# Reading an antibody–cupin interface, mutant by mutant

The starting design was an antibody Fv modelled against a cupin domain-containing protein from Actinomycetes. All structures and binding effects described here were computed, not measured.

Target sequence: MPFSVVHVSDVPASDSEHPASSPYDRRLTGPLGITRFGLYEVDLPAGAATVPHDHRDDHAEDAYVVVRGSGWLVVDGAETALVAGDSAGVTEEPERWFRAGPEGCTLIAICA

Starting design: VH: EVQLVQSGAEVKKPGSSVKVSCKASGGTFSDSLISWVRQAPGQGLEWMGGILIRRDRTNYAQKFQGRVTITADESTSTAYMELSSLRSEDTAVYYCARRILMSEEGGESWGQGTLVTVSS VL: NFMLTQPHSVSESPGKTVTISCTRSSGSVRRFFVYWYQQRPGSAPTTVIYRNTERPSGVPDRFSGSIDSSSNSASLTISGLKTEDEADYYCQSYDISTRERVFGGGTKLTVL

The two are predicted to dock like this:
Amino acid sequence: MPFSVVHVSDVPASDSEHPASSPYDRRLTGPLGITRFGLYEVDLPAGAATVPHDHRDDHAEDAYVVVRGSGWLVVDGAETALVAGDSAGVTEEPERWFRAGPEGCTLIAICA
Amino acid sequence: EVQLVQSGAEVKKPGSSVKVSCKASGGTFSDSLISWVRQAPGQGLEWMGGILIRRDRTNYAQKFQGRVTITADESTSTAYMELSSLRSEDTAVYYCARRILMSEEGGESWGQGTLVTVSS
Amino acid sequence: NFMLTQPHSVSESPGKTVTISCTRSSGSVRRFFVYWYQQRPGSAPTTVIYRNTERPSGVPDRFSGSIDSSSNSASLTISGLKTEDEADYYCQSYDISTRERVFGGGTKLTVL
């Protein structure tokens, strides 16, 4: 069929075997049958952080959309506050990670 | 317990260079963001640049681009700042400051400062 | 590029409350966290507030930080002033595009 629908509650947390994986990531790419980019729902409890990483080896770029809550994106150590409705893009080179604020944070992450 | 100890005061001539060291103890050195900040007599704080140790990535204030070099040696847990082509207006106290990036606490530890005097 | 503007000096009596302002010239104060540093004469700076409102361990709760989106400013408030609070106070924020740290000009607090 030419399209798929999935609810995040039916998607298990990401495989922890990968170095950049976190227990908060739900990979939507596979269940949706998407093959040309990565799509993730990242659901961080209060104070939780994603794994610091860059994409210099694979030349990918990341986009983040905050859909609930707040937190801050850390790019090469510089902190930028994000709230629901904000989007951010990070090119392949800098180290990036995200920490959720006191109310937690849900992000959509896109990697291509 | 995080502490930063800097090298001693220096008297330099115009046109020369100075290299100030900052030895860190406590915590994991590789998780550090180390900044260099100077303060001329009677003046405010001025950020010069910093280094993300784990990635060996430096960032310099535009004012100092081309004159400042920041490096680190993980084996000795020591960061360095070298300022070249010194002028009299570079007379200042030079501080290092360290933040552990993955710590939930966002405070910084500061070195004691290094006075660099540039006079002919 | 942006500037952080602080009053040159403020003074107040022991036991009273003082507020030191820090106005950001461009970019939203909600986006770019404000940090506050105390520097006593002859000493290195110390952090008294990070990420707008948080106190490091050991900083008394009479020190508080706030932001005001309508004036695009941050404030450091010190209640129950003590003579040992006499110091220079600096605010600091980030320029996210350059990742530079920018300090305000500093405020000399005199406790009369």

Residues are numbered sequentially along each chain. The light chain lay across the target's strands. Light-chain Phe33, Tyr35 and Arg51 gathered around target Glu79, with Phe33 and Arg51 also touching target Trp72, while light-chain Arg31 reached target Ala81 and Asp86.

Heavy-chain Arg54, Arg55 and Arg57 faced acidic loops, pairing with target Glu95 or Asp76. In CDR-H3, heavy-chain Met102 rested on target Pro52 and Trp97, and heavy-chain Glu104 formed a salt bridge with target Arg99.

Each mutant was built on and compared with the reference, meaning the best design up to that point.

## Heavy-chain Met102Ile/light-chain Arg51Asn

Predicted binding was far weaker with heavy-chain Met102Ile/light-chain Arg51Asn, and no reliable pose emerged. Branched isoleucine may have fitted target Pro52 and Trp97 less well than flexible methionine, and neutral asparagine could not replace the salt bridge to target Glu79. Either mutation could have been responsible.

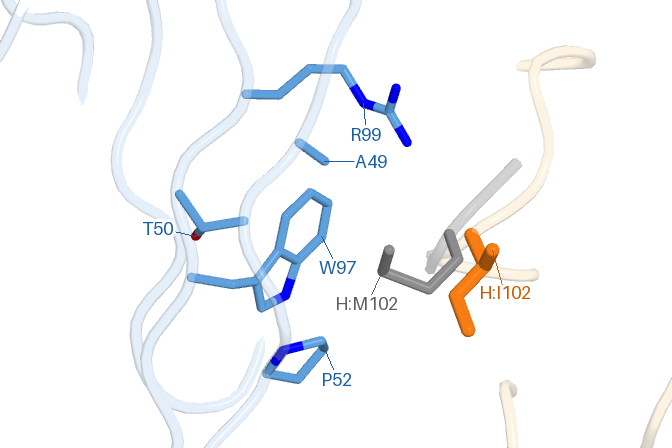
Heavy-chain Met102Ile laid onto the reference pose, with the old side chain gray, the new one orange, and target residues including Pro52, Trp97 and Arg99 blue. Only one of the repeated predictions is pictured each time, with dashes for its possible hydrogen bonds; only those that persist from model to model count as bonds in the text.

## Heavy-chain Leu52His/light-chain Arg31Phe

Heavy-chain Leu52His/light-chain Arg31Phe made the modelled interface deteriorate sharply, leaving the antibody's placement uncertain. The leucine had lain against target Asp76 and Glu95. The arginine had paired with target Asp86 and hydrogen-bonded to the Ala81 backbone, neither of which a phenylalanine side chain can do.

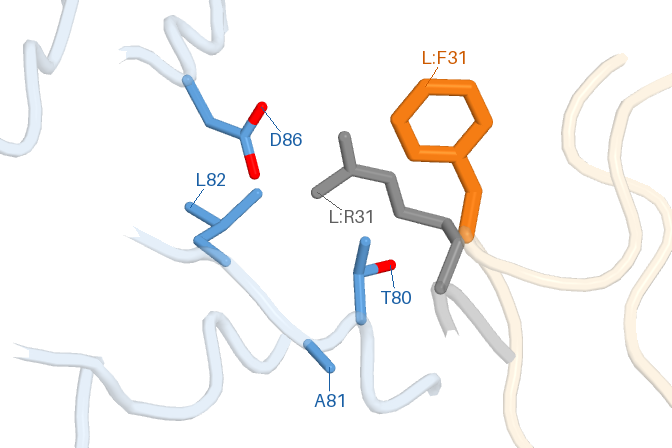
Light-chain Arg31Phe beside target Thr80, Ala81 and Asp86.

## Light-chain Tyr35Asn

On its own, light-chain Tyr35Asn gave much weaker predicted binding. The complex could not be modelled with confidence, but asparagine was probably too short to reproduce the tyrosine's hydrogen bond to target Glu79.

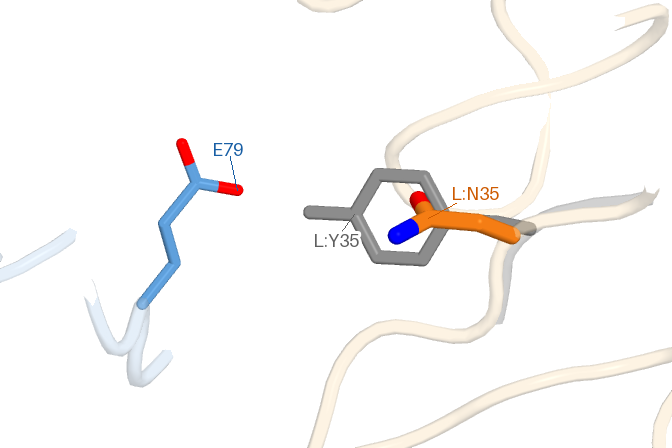
Light-chain Tyr35Asn and target Glu79.

## Light-chain Tyr35Val

With light-chain Tyr35Val, the modelled interface deteriorated. Valine had no hydroxyl to offer target Glu79 and made no consistent target contact. Both replacements at this position suggested a need for tyrosine's combination of reach and hydrogen bonding.

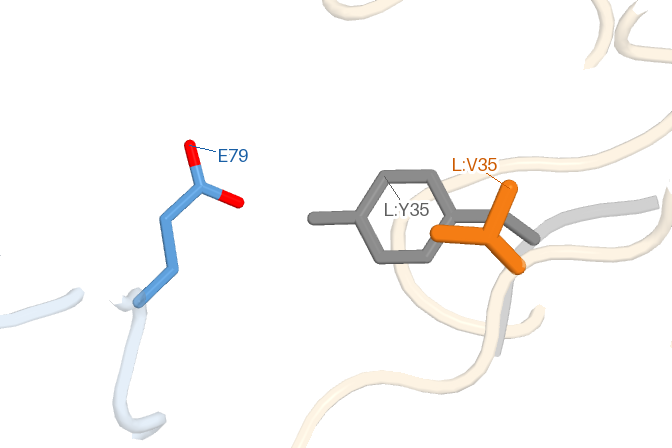
Light-chain Tyr35Val shown with target Glu79.

## Light-chain Phe33Asn

Light-chain Phe33Asn weakened predicted binding greatly and yielded no trustworthy pose. This CDR-L1 ring had covered target Trp72, Glu79 and Ala81, a surface that a small polar amide was unlikely to span.

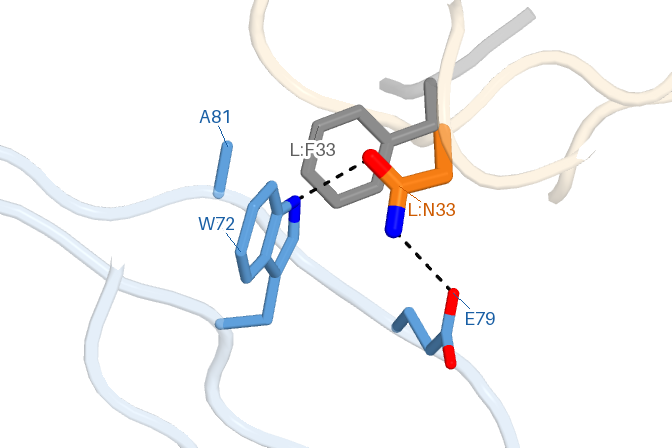
Light-chain Phe33Asn near target Trp72, Glu79 and Ala81.

## Heavy-chain Leu33Asp/light-chain Arg31Tyr

The mutant heavy-chain Leu33Asp/light-chain Arg31Tyr had weaker predicted binding. Aspartate only grazed target Gly77, where leucine had packed, and heavy-chain Leu52 lost contact with target Glu95.

Tyrosine kept the backbone-to-backbone bond with target Ala81 and hydrogen-bonded to target Asp86, whose salt bridge passed to light-chain Arg30. Adding negative charge beside an acidic loop may have hurt, though the mutations' effects could not be separated.

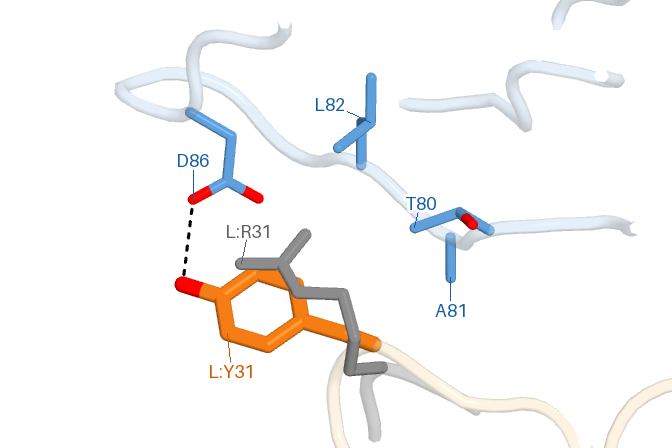
Light-chain Arg31Tyr with target Thr80, Ala81 and Asp86.

## Heavy-chain Glu104Asp

Heavy-chain Glu104Asp strengthened predicted binding, and this mutant became the reference. The shorter acid retained the salt bridge to target Arg99, while light-chain Arg51 gained packing against target Glu79. A small adjustment in the antibody's seating may explain the benefit.

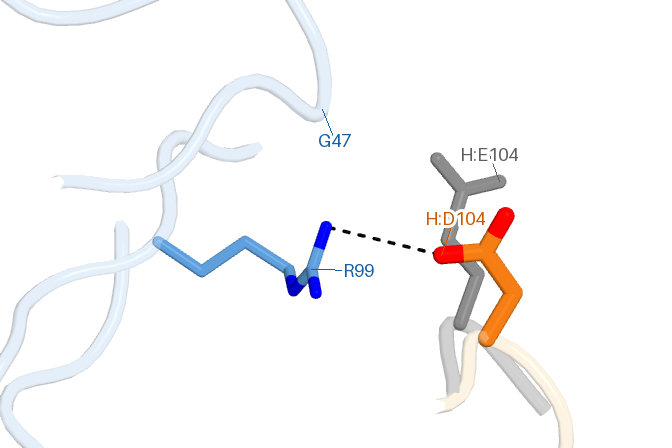
Heavy-chain Glu104Asp alongside target Gly47 and Arg99.

## Heavy-chain Arg55Gly/Asp104Asn

The modelled interface deteriorated with heavy-chain Arg55Gly/Asp104Asn. Glycine gave up the arginine's salt bridge and packing with target Glu95, plus a hydrogen bond to the target's Pro52 backbone. Asparagine still touched target Arg99, but without charge pairing. Heavy-chain Arg57 lost packing on target Asp76 and found a salt bridge to target Asp54, apparently too little compensation.

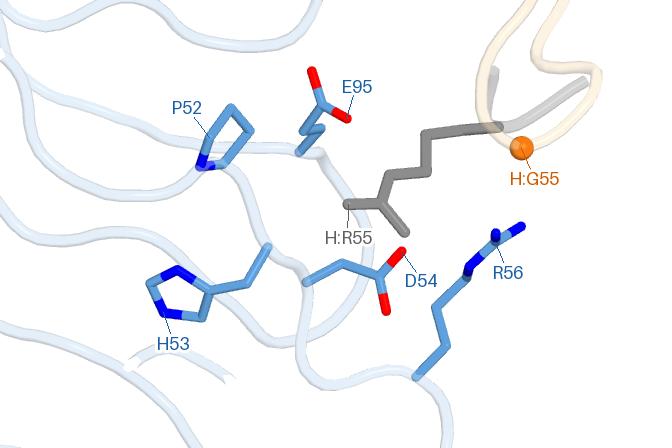
Heavy-chain Arg55Gly among target Pro52, Asp54, Arg56 and Glu95.

## Heavy-chain Asp104Leu

Predicted binding grew stronger with heavy-chain Asp104Leu, which was carried forward. Leucine traded the salt bridge to target Arg99 for packing against the same residue, and light-chain Arg99 lost its packing on target Ala78. Arginine has a hydrocarbon stem as well as a charged tip, so a nonpolar partner may have gained contact without the cost of stripping water from an acid.

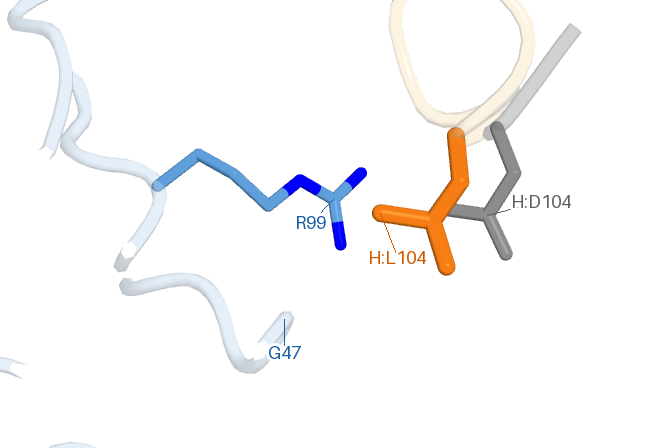
Heavy-chain Asp104Leu with target Gly47 and Arg99.

## Light-chain Phe32Gln/Arg101Tyr

Light-chain Phe32Gln/Arg101Tyr improved the modelled interface greatly, and both mutations joined the reference. Yet glutamine only brushed target Glu79 and Thr80, much as phenylalanine had brushed Thr80. Tyrosine skimmed target Gly77 and Ala78, whereas arginine had made no lasting contact.

Meanwhile, light-chain Arg31 stopped packing on target Thr80, and light-chain Arg99 lost its salt bridge to target Asp76. These contacts did not explain the gain, and neither mutation could be credited alone.

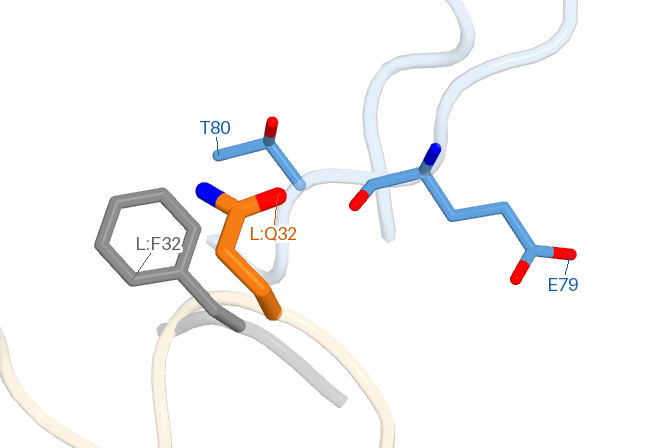
Light-chain Phe32Gln beside target Glu79 and Thr80.

## Heavy-chain Met102Gln

Heavy-chain Met102Gln left predicted binding essentially unchanged, so methionine stayed. Glutamine preserved the packing on target Pro52 and Trp97 and the bond from its backbone to target Arg99, while light-chain Arg31 regained contact with target Thr80. Length and flexibility seemed to matter more here than hydrophobicity.

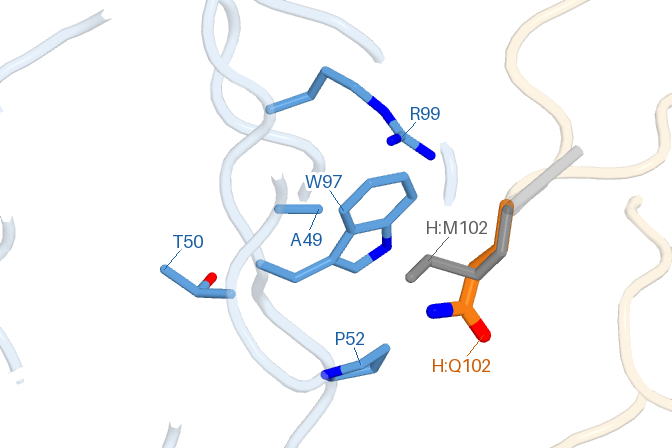
Heavy-chain Met102Gln near target Pro52, Trp97 and Arg99.

## Light-chain Phe33Asn/Arg51Ser

With light-chain Phe33Asn/Arg51Ser, predicted binding was far weaker. Both new residues hydrogen-bonded to target Glu79, and asparagine also bonded to target Trp72, but the old packing and salt bridge disappeared.

The losses spread: light-chain Tyr35 and heavy-chain Met102 lost their hydrogen bonds to the target, and heavy-chain Leu33 came off target Gly77. Small polar groups appeared to be poor substitutes for broad contact.

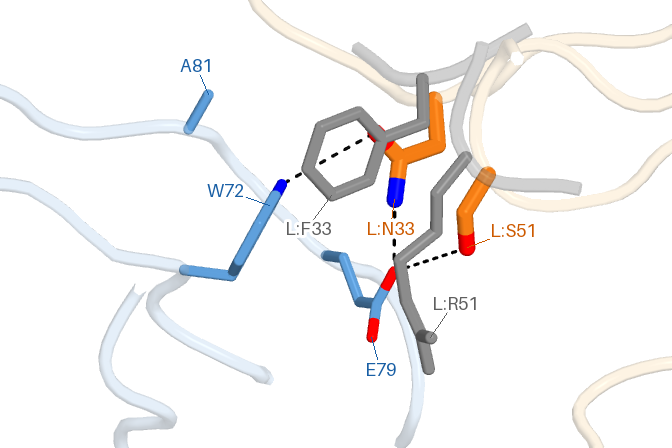
Light-chain Phe33Asn/Arg51Ser with target Trp72, Glu79 and Ala81.

## Light-chain Phe33Lys

Light-chain Phe33Lys caused a large deterioration in the modelled interface. Lysine lay against target Trp72 and Glu79 but missed Ala81, and it formed no salt bridge despite its charge. Heavy-chain Leu33 again lost its packing on target Gly77. The flat aromatic ring probably supplied a fit that a slender chain could not.

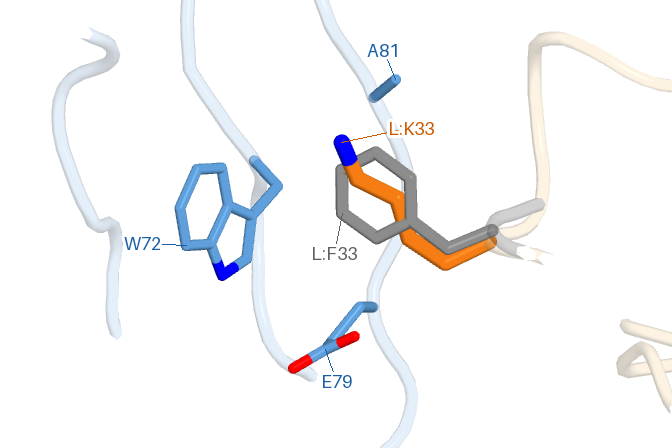
Light-chain Phe33Lys beside target Trp72, Glu79 and Ala81.

## Heavy-chain Ser103Tyr/light-chain Arg31Val

Heavy-chain Ser103Tyr/light-chain Arg31Val weakened predicted binding. Tyrosine, like serine, hardly met target Arg99. Valine kept the backbone-to-backbone bond with target Ala81 but lost the arginine's side-chain bonds to Ala81 and Asp86, a plausible though unisolated cause.

Light-chain Arg51 also lost packing on target Glu79. New salt bridges from light-chain Arg30 to target Asp86 and from heavy-chain Arg57 to target Glu93 apparently did not make up the difference.

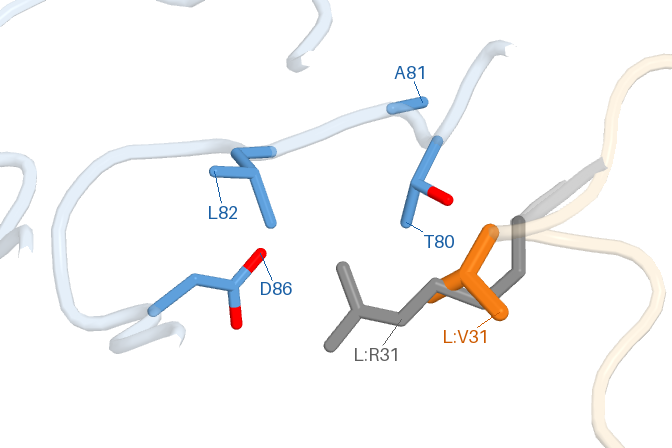
Light-chain Arg31Val alongside target Thr80, Ala81 and Asp86.

## Heavy-chain Glu104Leu with light-chain Phe32Gln/Arg101Tyr

The best design in the series differed from the start by heavy-chain Glu104Leu and light-chain Phe32Gln/Arg101Tyr. Its predicted binding was far stronger, and its interface was modelled with confidence.

Final design: VH: EVQLVQSGAEVKKPGSSVKVSCKASGGTFSDSLISWVRQAPGQGLEWMGGILIRRDRTNYAQKFQGRVTITADESTSTAYMELSSLRSEDTAVYYCARRILMSLEGGESWGQGTLVTVSS VL: NFMLTQPHSVSESPGKTVTISCTRSSGSVRRQFVYWYQQRPGSAPTTVIYRNTERPSGVPDRFSGSIDSSSNSASLTISGLKTEDEADYYCQSYDISTREYVFGGGTKLTVL

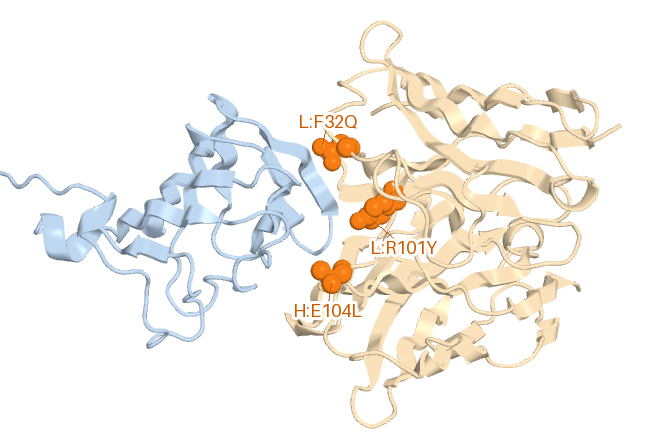
The whole complex, with the target pale blue, the antibody pale orange, and heavy-chain Leu104 and light-chain Gln32 and Tyr101 as orange spheres.

## What this target wants from a binder

Around target Trp72 and Glu79, the predictions favored large side chains: an aromatic ring at light-chain 33, a far-reaching hydrogen-bond donor at light-chain 35 and, less certainly, arginine at light-chain 51. They also favored keeping light-chain Arg31 opposite target Asp86 and heavy-chain Arg55 opposite target Glu95, although those were changed only in paired mutants.

In CDR-H3, the models accepted long, flexible methionine or glutamine at heavy-chain 102 and preferred leucine to an acid at heavy-chain 104, against target Arg99. At the fringe, they favored light-chain Gln32 and Tyr101 together.

The predictions argued against shrinking the residues around target Glu79, or trading their packing for small hydrogen-bonding groups. An opposite charge alone did not guarantee a better modelled fit.